Q: The target is ribosomal protein S14 from Burkholderia: MNAHVQVLERSERLLVVRWVEPGRAHFGEQHWKPGRARHPGVCVLSGVQIAYGDEVFRPSGRPTPRNARAMILAVALDGADRARGSGA

The starting nanobody is: EVQLVESGGRLVRTGGSLRLSCAASGRTDVIFWMGWFRQAPGKEREVVAAITWGSGTTWHADFVKGRFTISRDNAKNTVYLQMNSLKPEDTAVYYCAAIVRDPSGIYDRYWGQGTQVTVSS

This is the structural model for those sequences.
């Protein structure tokens, strides 16, 4: 996988992701939504293994994007939010 | 700007041990995640181990489980990789990586320059 991945914006329900994969796919501001992993895989941001059922963000939108199977592990992005623990 | 400097790579014998370190400098108060990757000649770069900066949750690749341990020292902004029971197939350049959120809110991955580990028979 030769994609360069940046998270441009993050909220509890949405990531805005820039995805640049030369010769294959380019998204300037792709929306990714939270969910549970429906298959094992590798986090495209951190490179760590994702198990079935892990909390992830995945590309959304129609038509189905070429990187639809890509996942970002939520824990790789959310240490600070988990540290707060509040409903703030 | 975050800068990552690896150290500790050297030649060791099969069965030996080695400890790698990676010191982060610059805007280290925004680090979310650090990890170790490796790349052997002719092979793709692969994740070895990783640790979250907040909770300290760790992950280790299956091919190193039981042999390598990642740890961190938050006071020094440093991660370590303790490598035991080394095998010739562990020969690679080992890279430190960090996921950092900059002041504009953009998360990106930063890389060190790498440290060579060579395991001889």
């Amino acid at each position: 996988m030769n994609a360069h991945v940046q998270v441009l914006e993050r909220s509890e329900r949405l990531l805005v992701v820039r995805w640049v994969e030369p010769g294959r796919a380019h998204f300037g501001e792709q929306h990714w939504k939270p969910g549970r992993a429906r298959h094992p895989g590798v986090c495209v941001l951190s490179g760590v293994q994702i198990a079935y059922g892990d909390e992830v963000f995945r590309p959304s939108g129609r038509p189905t994007p070429r990187n639809a199977r890509a996942m970002i592990l939520a824990v790789a992005l959310d240490g600070a939010d988990r540290a707060r623990g509040s409903g703030a | 700007e975050v800068q990552l400097v690896e150290s500790g790579g050297r030649l060791v014998r099969t069965g030996g041990s080695l400890r790698l370190s990676c010191a982060a400098s610059g805007r280290t108060d925004v680090i979310f995640w650090m990890g170790w990757f490796r790349q052997a000649p002719g092979k793709e770069r692969e994740v070895v181990a990783a640790i979250t900066w907040g909770s300290g949750t760790t992950w280790h690749a299956d091919f190193v489980k039981g042999r390598f341990t990642i740890s961190r020292d938050n006071a020094k902004n440093t991660v370590y990789l303790q490598m035991n029971s080394l095998k010739p197939e562990d020969t690679a350049v080992y890279y430190c990586a960090a996921i950092v959120r900059d002041p504009s809110g953009i998360y990106d991955r930063y890389w060190g320059q790498g440290t060579q580990v060579t395991v001889s028979s």

How does it sit?

A: All structures and outcomes here are computed rather than measured. Numbering is sequential along each chain, not by an antibody scheme.

The binder's CDR3 loop meets the target strand spanning His4 to Arg10 and the loop at Leu45 and Ser46. CDR1 reaches the target's helical Ala76 and Ala80, while CDR2 and the framework cover its Gly47 to Gln49. This design is the first reference, and any candidate that improves on the reference replaces it.

Q: Binder Asp108 hydrogen-bonds to target His4 and Gln6. What does mutating aspartate 108 to isoleucine do to engagement?

A: It probably weakens greatly. No reliable pose emerges, plausibly because a hydrocarbon side chain cannot supply those hydrogen bonds.

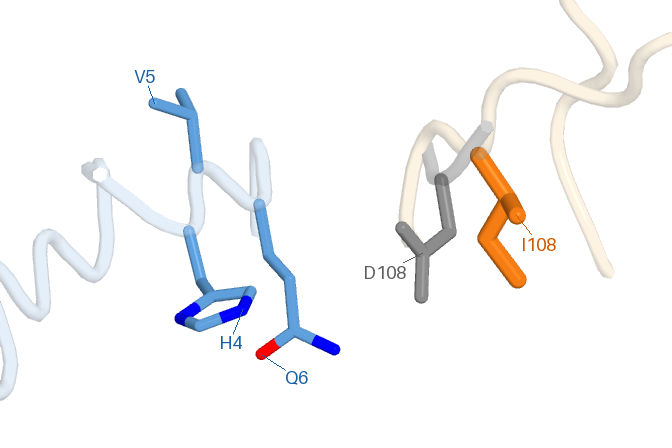
Aspartate 108 to isoleucine, with the old side chain gray, the new one orange, and target His4, Val5 and Gln6 blue. Dashes in these pictures mark polar contacts in a single prediction; only those that persist from model to model count as bonds in the text.

Q: Binder Ile106 rests against target Leu8. What is expected from isoleucine 106 to glutamate?

A: Binding is likely much impaired. The candidate has no dependable placement, and a charge may be a poor partner for leucine.

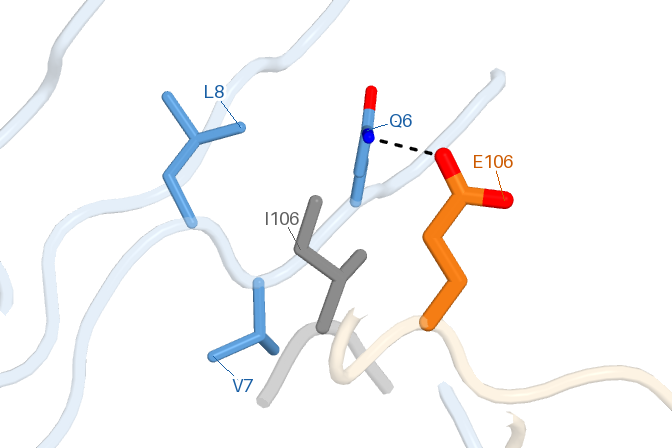
Isoleucine 106 to glutamate, beside target Gln6, Val7 and Leu8.

Q: Binder Ala50, in CDR2, grazes target Val48. Does alanine 50 to aspartate strengthen binding?

A: No, predicted binding weakens sharply. The pose is uncertain, but burying a larger, charged group beside valine could be costly.

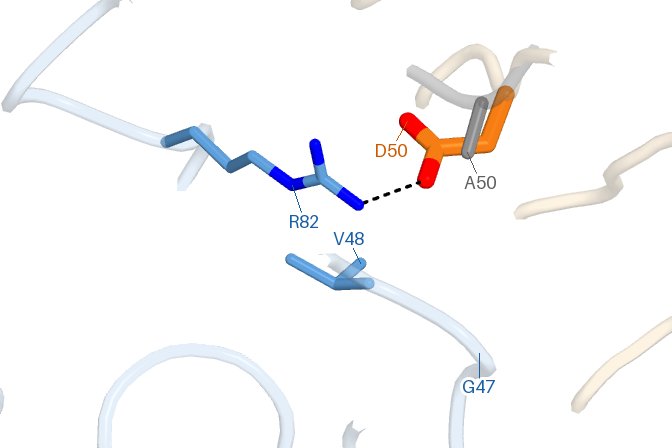
Alanine 50 to aspartate, with target Gly47, Val48 and Arg82.

Q: Back at the contact with target Leu8, does isoleucine 106 to leucine leave less affinity than the reference has?

A: Yes, far less is predicted, with no trustworthy pose. Since leucine and glutamate both fare badly, isoleucine's particular shape may matter beyond its hydrophobicity.

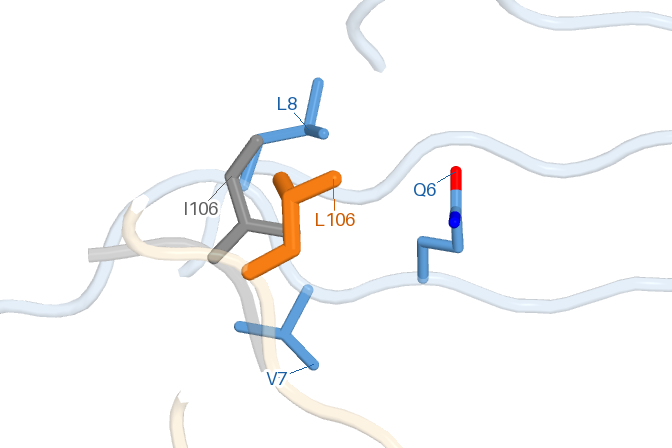
Isoleucine 106 to leucine, beside target Gln6, Val7 and Leu8.

Q: Binder Ile99, in CDR3, lies against target Leu45 and Ser46. What follows from isoleucine 99 to glutamate?

A: Probably much weaker engagement. No clear binding arrangement appears, perhaps because a carboxylate loses water here without gaining a partner.

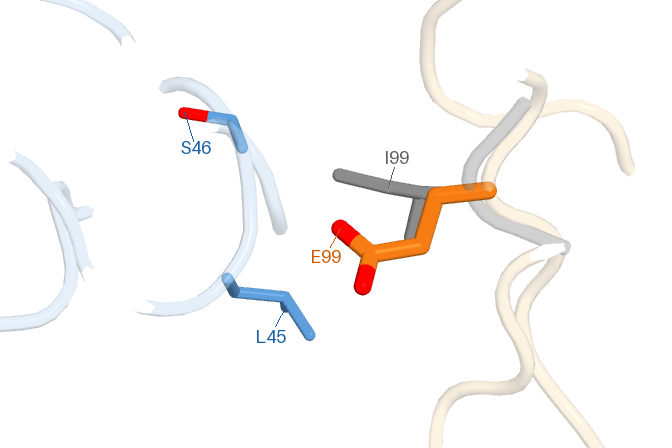
Isoleucine 99 to glutamate, overlaid on the earlier pose, with target Leu45 and Ser46.

Q: Binder Phe32, in CDR1, contacts target Ala80. How does phenylalanine 32 to alanine compare?

A: Binding likely improves, and this candidate becomes the reference. Ala32 touches target Leu77, whose backbone gains a hydrogen bond from binder Tyr107. Removing the bulky ring may let the helix settle more favorably against the binder.

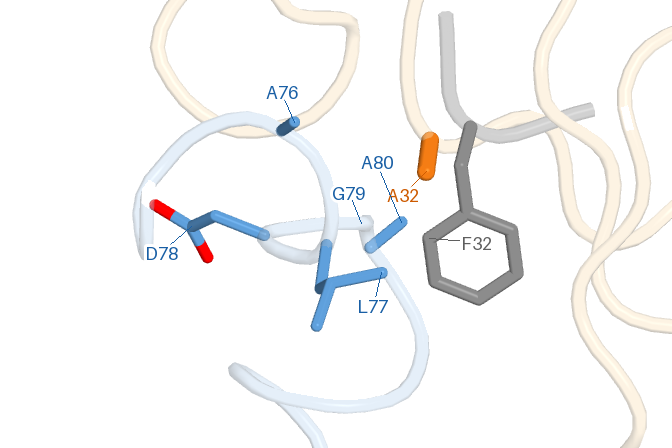
Phenylalanine 32 to alanine, with target Ala76 through Ala80.

Q: Binder Tyr107 pairs backbone to backbone with target Val7, nestles against Val7, Arg10 and Leu77, and hydrogen-bonds to Arg10 and the Leu77 backbone. Does tyrosine 107 to lysine tighten binding?

A: No, modelled binding is far weaker, without a credible pose. Lysine lacks the ring, and its charge may repel target Arg10.

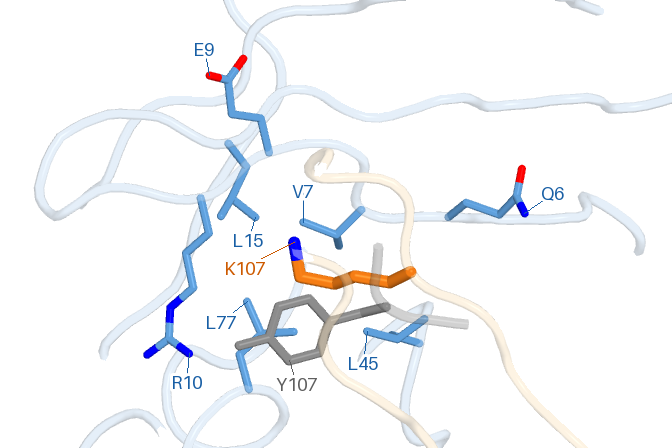
Tyrosine 107 to lysine, overlaid on the earlier pose, with target Val7, Arg10 and Leu77.

Q: Binder Arg101, in CDR3, only brushes target Asp81. Does arginine 101 to tyrosine lower affinity?

A: Yes, expected affinity falls steeply, and the placement is unresolved. Lost charge attraction might contribute, but so light a contact does not explain the size of the drop.

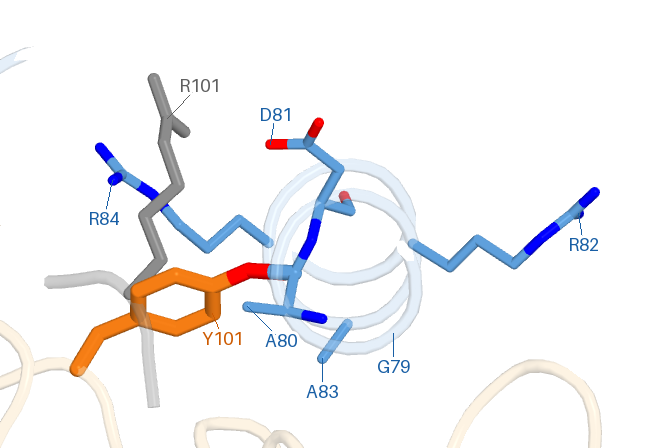
Arginine 101 to tyrosine, with target Gly79 through Arg84.

Q: Binder Ile31, in CDR1, skims target Gly79 and Ala80. What does isoleucine 31 to leucine do to engagement?

A: It probably weakens. Leu31 keeps no consistent contact, so its different branching may fit this edge less well.

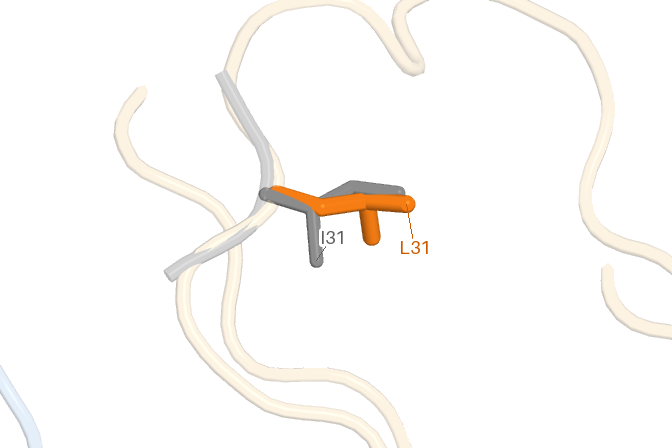
Isoleucine 31 to leucine, with no target residue close enough to draw.

Q: Neighboring binder Val30 has no stable target contact. What is the outlook for valine 30 to asparagine?

A: Binding is likely impaired relative to the reference. Asn30 makes no lasting contact either, so the contacts leave this unexplained.

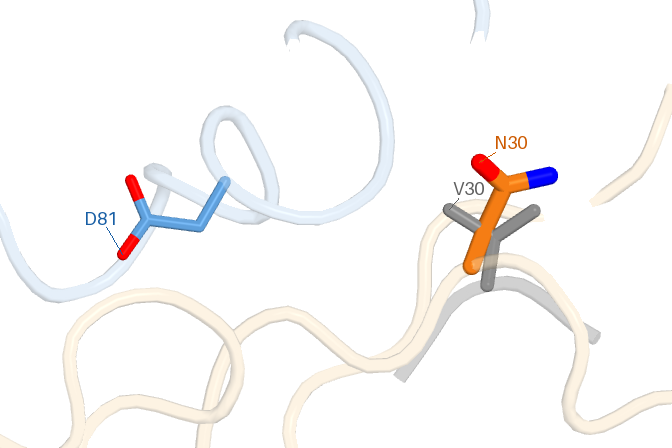
Valine 30 to asparagine, with target Asp81.

Q: Returning to the binder ring against target Val7, Arg10 and Leu77, does tyrosine 107 to arginine give stronger binding?

A: No, computed binding weakens greatly, and no pose is convincing. Arginine has a flat, hydrogen-bonding tip, but its charge and reach probably suit this site poorly.

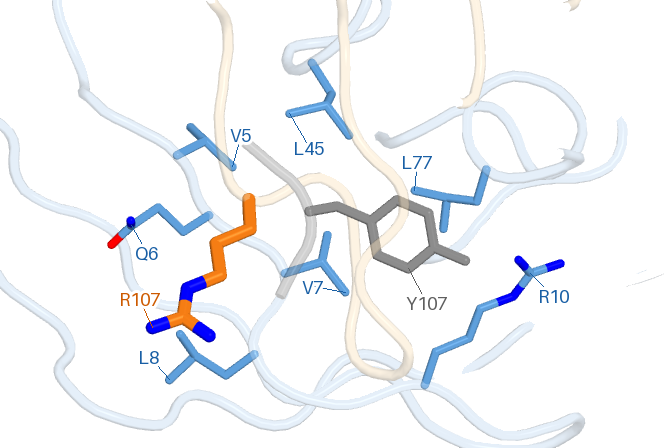
Tyrosine 107 to arginine, overlaid on the earlier pose, with target Val7, Arg10 and Leu77.

Q: At that same site, does tyrosine 107 to histidine retain less affinity?

A: Yes, much less is predicted, with the docking uncertain. Aromatic character alone seems insufficient, as the smaller ring may not span from target Val7 to Leu77.

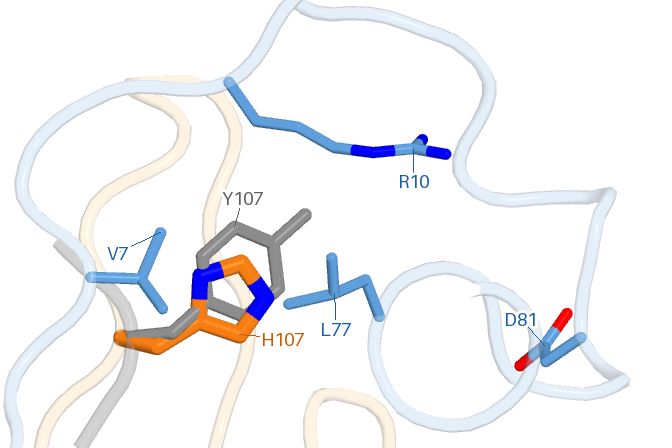
Tyrosine 107 to histidine, with target Val7, Arg10, Leu77 and Asp81.

Q: With those same contacts at stake, how does tyrosine 107 to asparagine affect engagement?

A: It is probably far weaker, again without a reliable pose. All these replacements could in principle keep the backbone pairing, which suggests that tyrosine's ring and hydroxyl are what the site prefers.

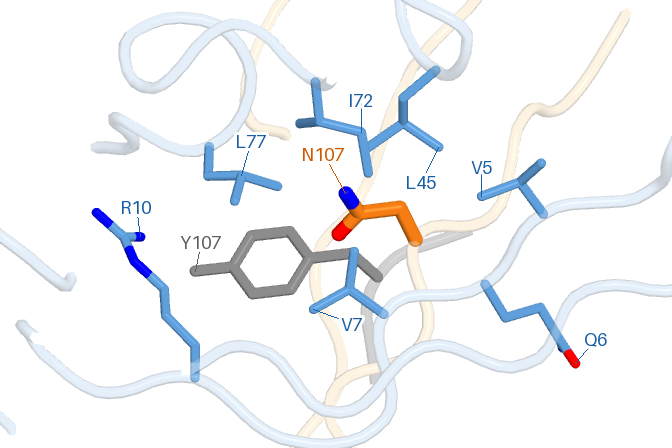
Tyrosine 107 to asparagine, overlaid on the earlier pose, with target Val7, Arg10 and Leu77.

Q: What is expected from isoleucine 31 to glutamine, where the binder lightly meets target Gly79 and Ala80?

A: Binding is likely comparable, so the reference keeps isoleucine. Gln31 preserves both faint contacts. Given the leucine result, fit may matter more here than hydrophobicity.

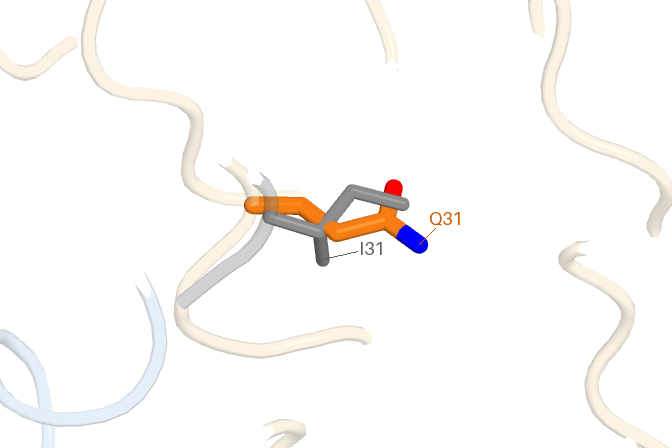
Isoleucine 31 to glutamine, with no target residue near enough to show.

Q: Binder Thr28, in CDR1, has no persistent target contact. Does threonine 28 to glycine strengthen binding?

A: Yes, stronger binding is predicted, and Gly28 joins Ala32 in the new reference. Glycine makes no regular contact itself, but binder Trp33 gains a hydrogen bond to the target's Val75 backbone, and binder Arg109 now leans on target Leu45. Added backbone freedom may help indirectly.

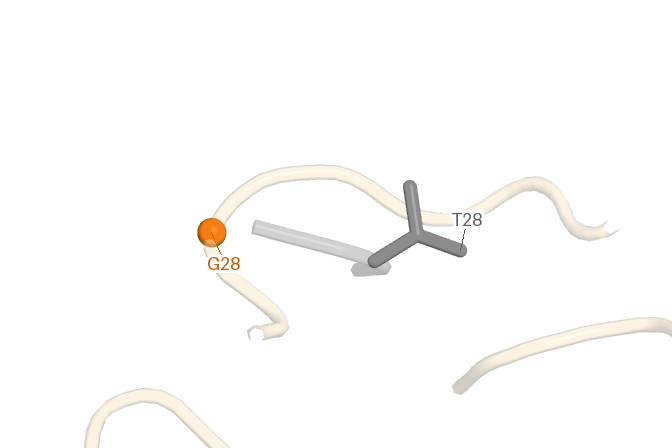
Threonine 28 to glycine, with the old binder overlaid on the new pose and no target residue close enough to draw.

Q: Besides making that hydrogen bond, binder Trp33 touches target Ser46, Val48, Val75 and Ala76. Does tryptophan 33 to methionine leave less affinity?

A: No, it is predicted to hold far more, and becomes the reference. Met33 contacts only Ser46 and Ala76, and the hydrogen bond is gone. A slim, flexible side chain may let the surrounding surfaces fit better, though its own contacts do not explain the gain.

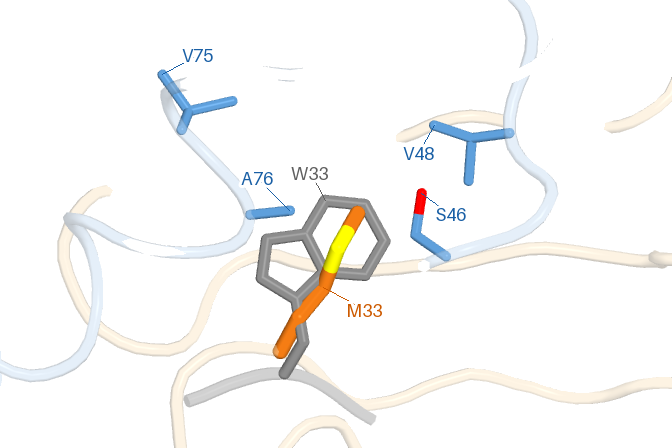
Tryptophan 33 to methionine, with target Ser46, Val48, Val75 and Ala76.

Q: Which candidate ranks highest overall?

A: The one combining threonine 28 to glycine, phenylalanine 32 to alanine and tryptophan 33 to methionine. Its predicted binding is far better than the starting design's, and its interface is modelled with confidence.

Its sequence is: EVQLVESGGRLVRTGGSLRLSCAASGRGDVIAMMGWFRQAPGKEREVVAAITWGSGTTWHADFVKGRFTISRDNAKNTVYLQMNSLKPEDTAVYYCAAIVRDPSGIYDRYWGQGTQVTVSS

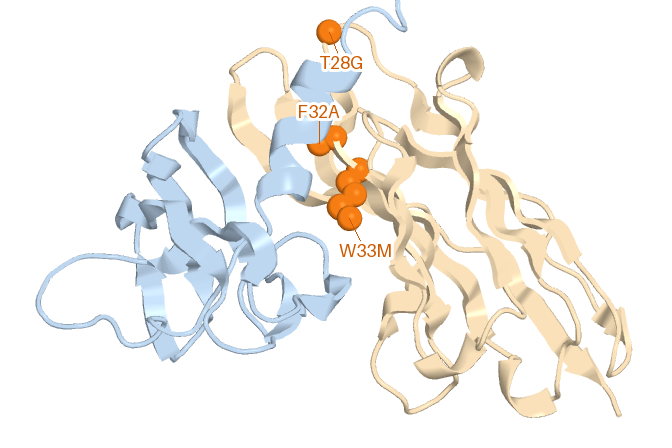
The whole final complex, with the target pale blue, the binder pale orange and side chains that differ from the start as orange spheres.

Q: What does this target want from a binder?

A: The predictions favor a closely fitted CDR3: isoleucine at 106 against target Leu8, tyrosine at 107 bridging Val7, Arg10 and Leu77, aspartate at 108 bonding to His4 and Gln6, and isoleucine at 99 against Leu45 and Ser46. They also favor keeping binder Arg101, Ala50 and Val30, the last of which meets target Ala80 in the final complex. Binder Thr52, Trp53, Trp59, Val47 and Arg109 add contacts, though no mutation tests them.

In CDR1, they favor less bulk, with glycine at 28, alanine at 32 and methionine at 33. They argue against acidic side chains at binder positions 50, 99 and 106, basic or smaller polar replacements for Tyr107, and treating leucine as interchangeable with isoleucine at 31 or 106.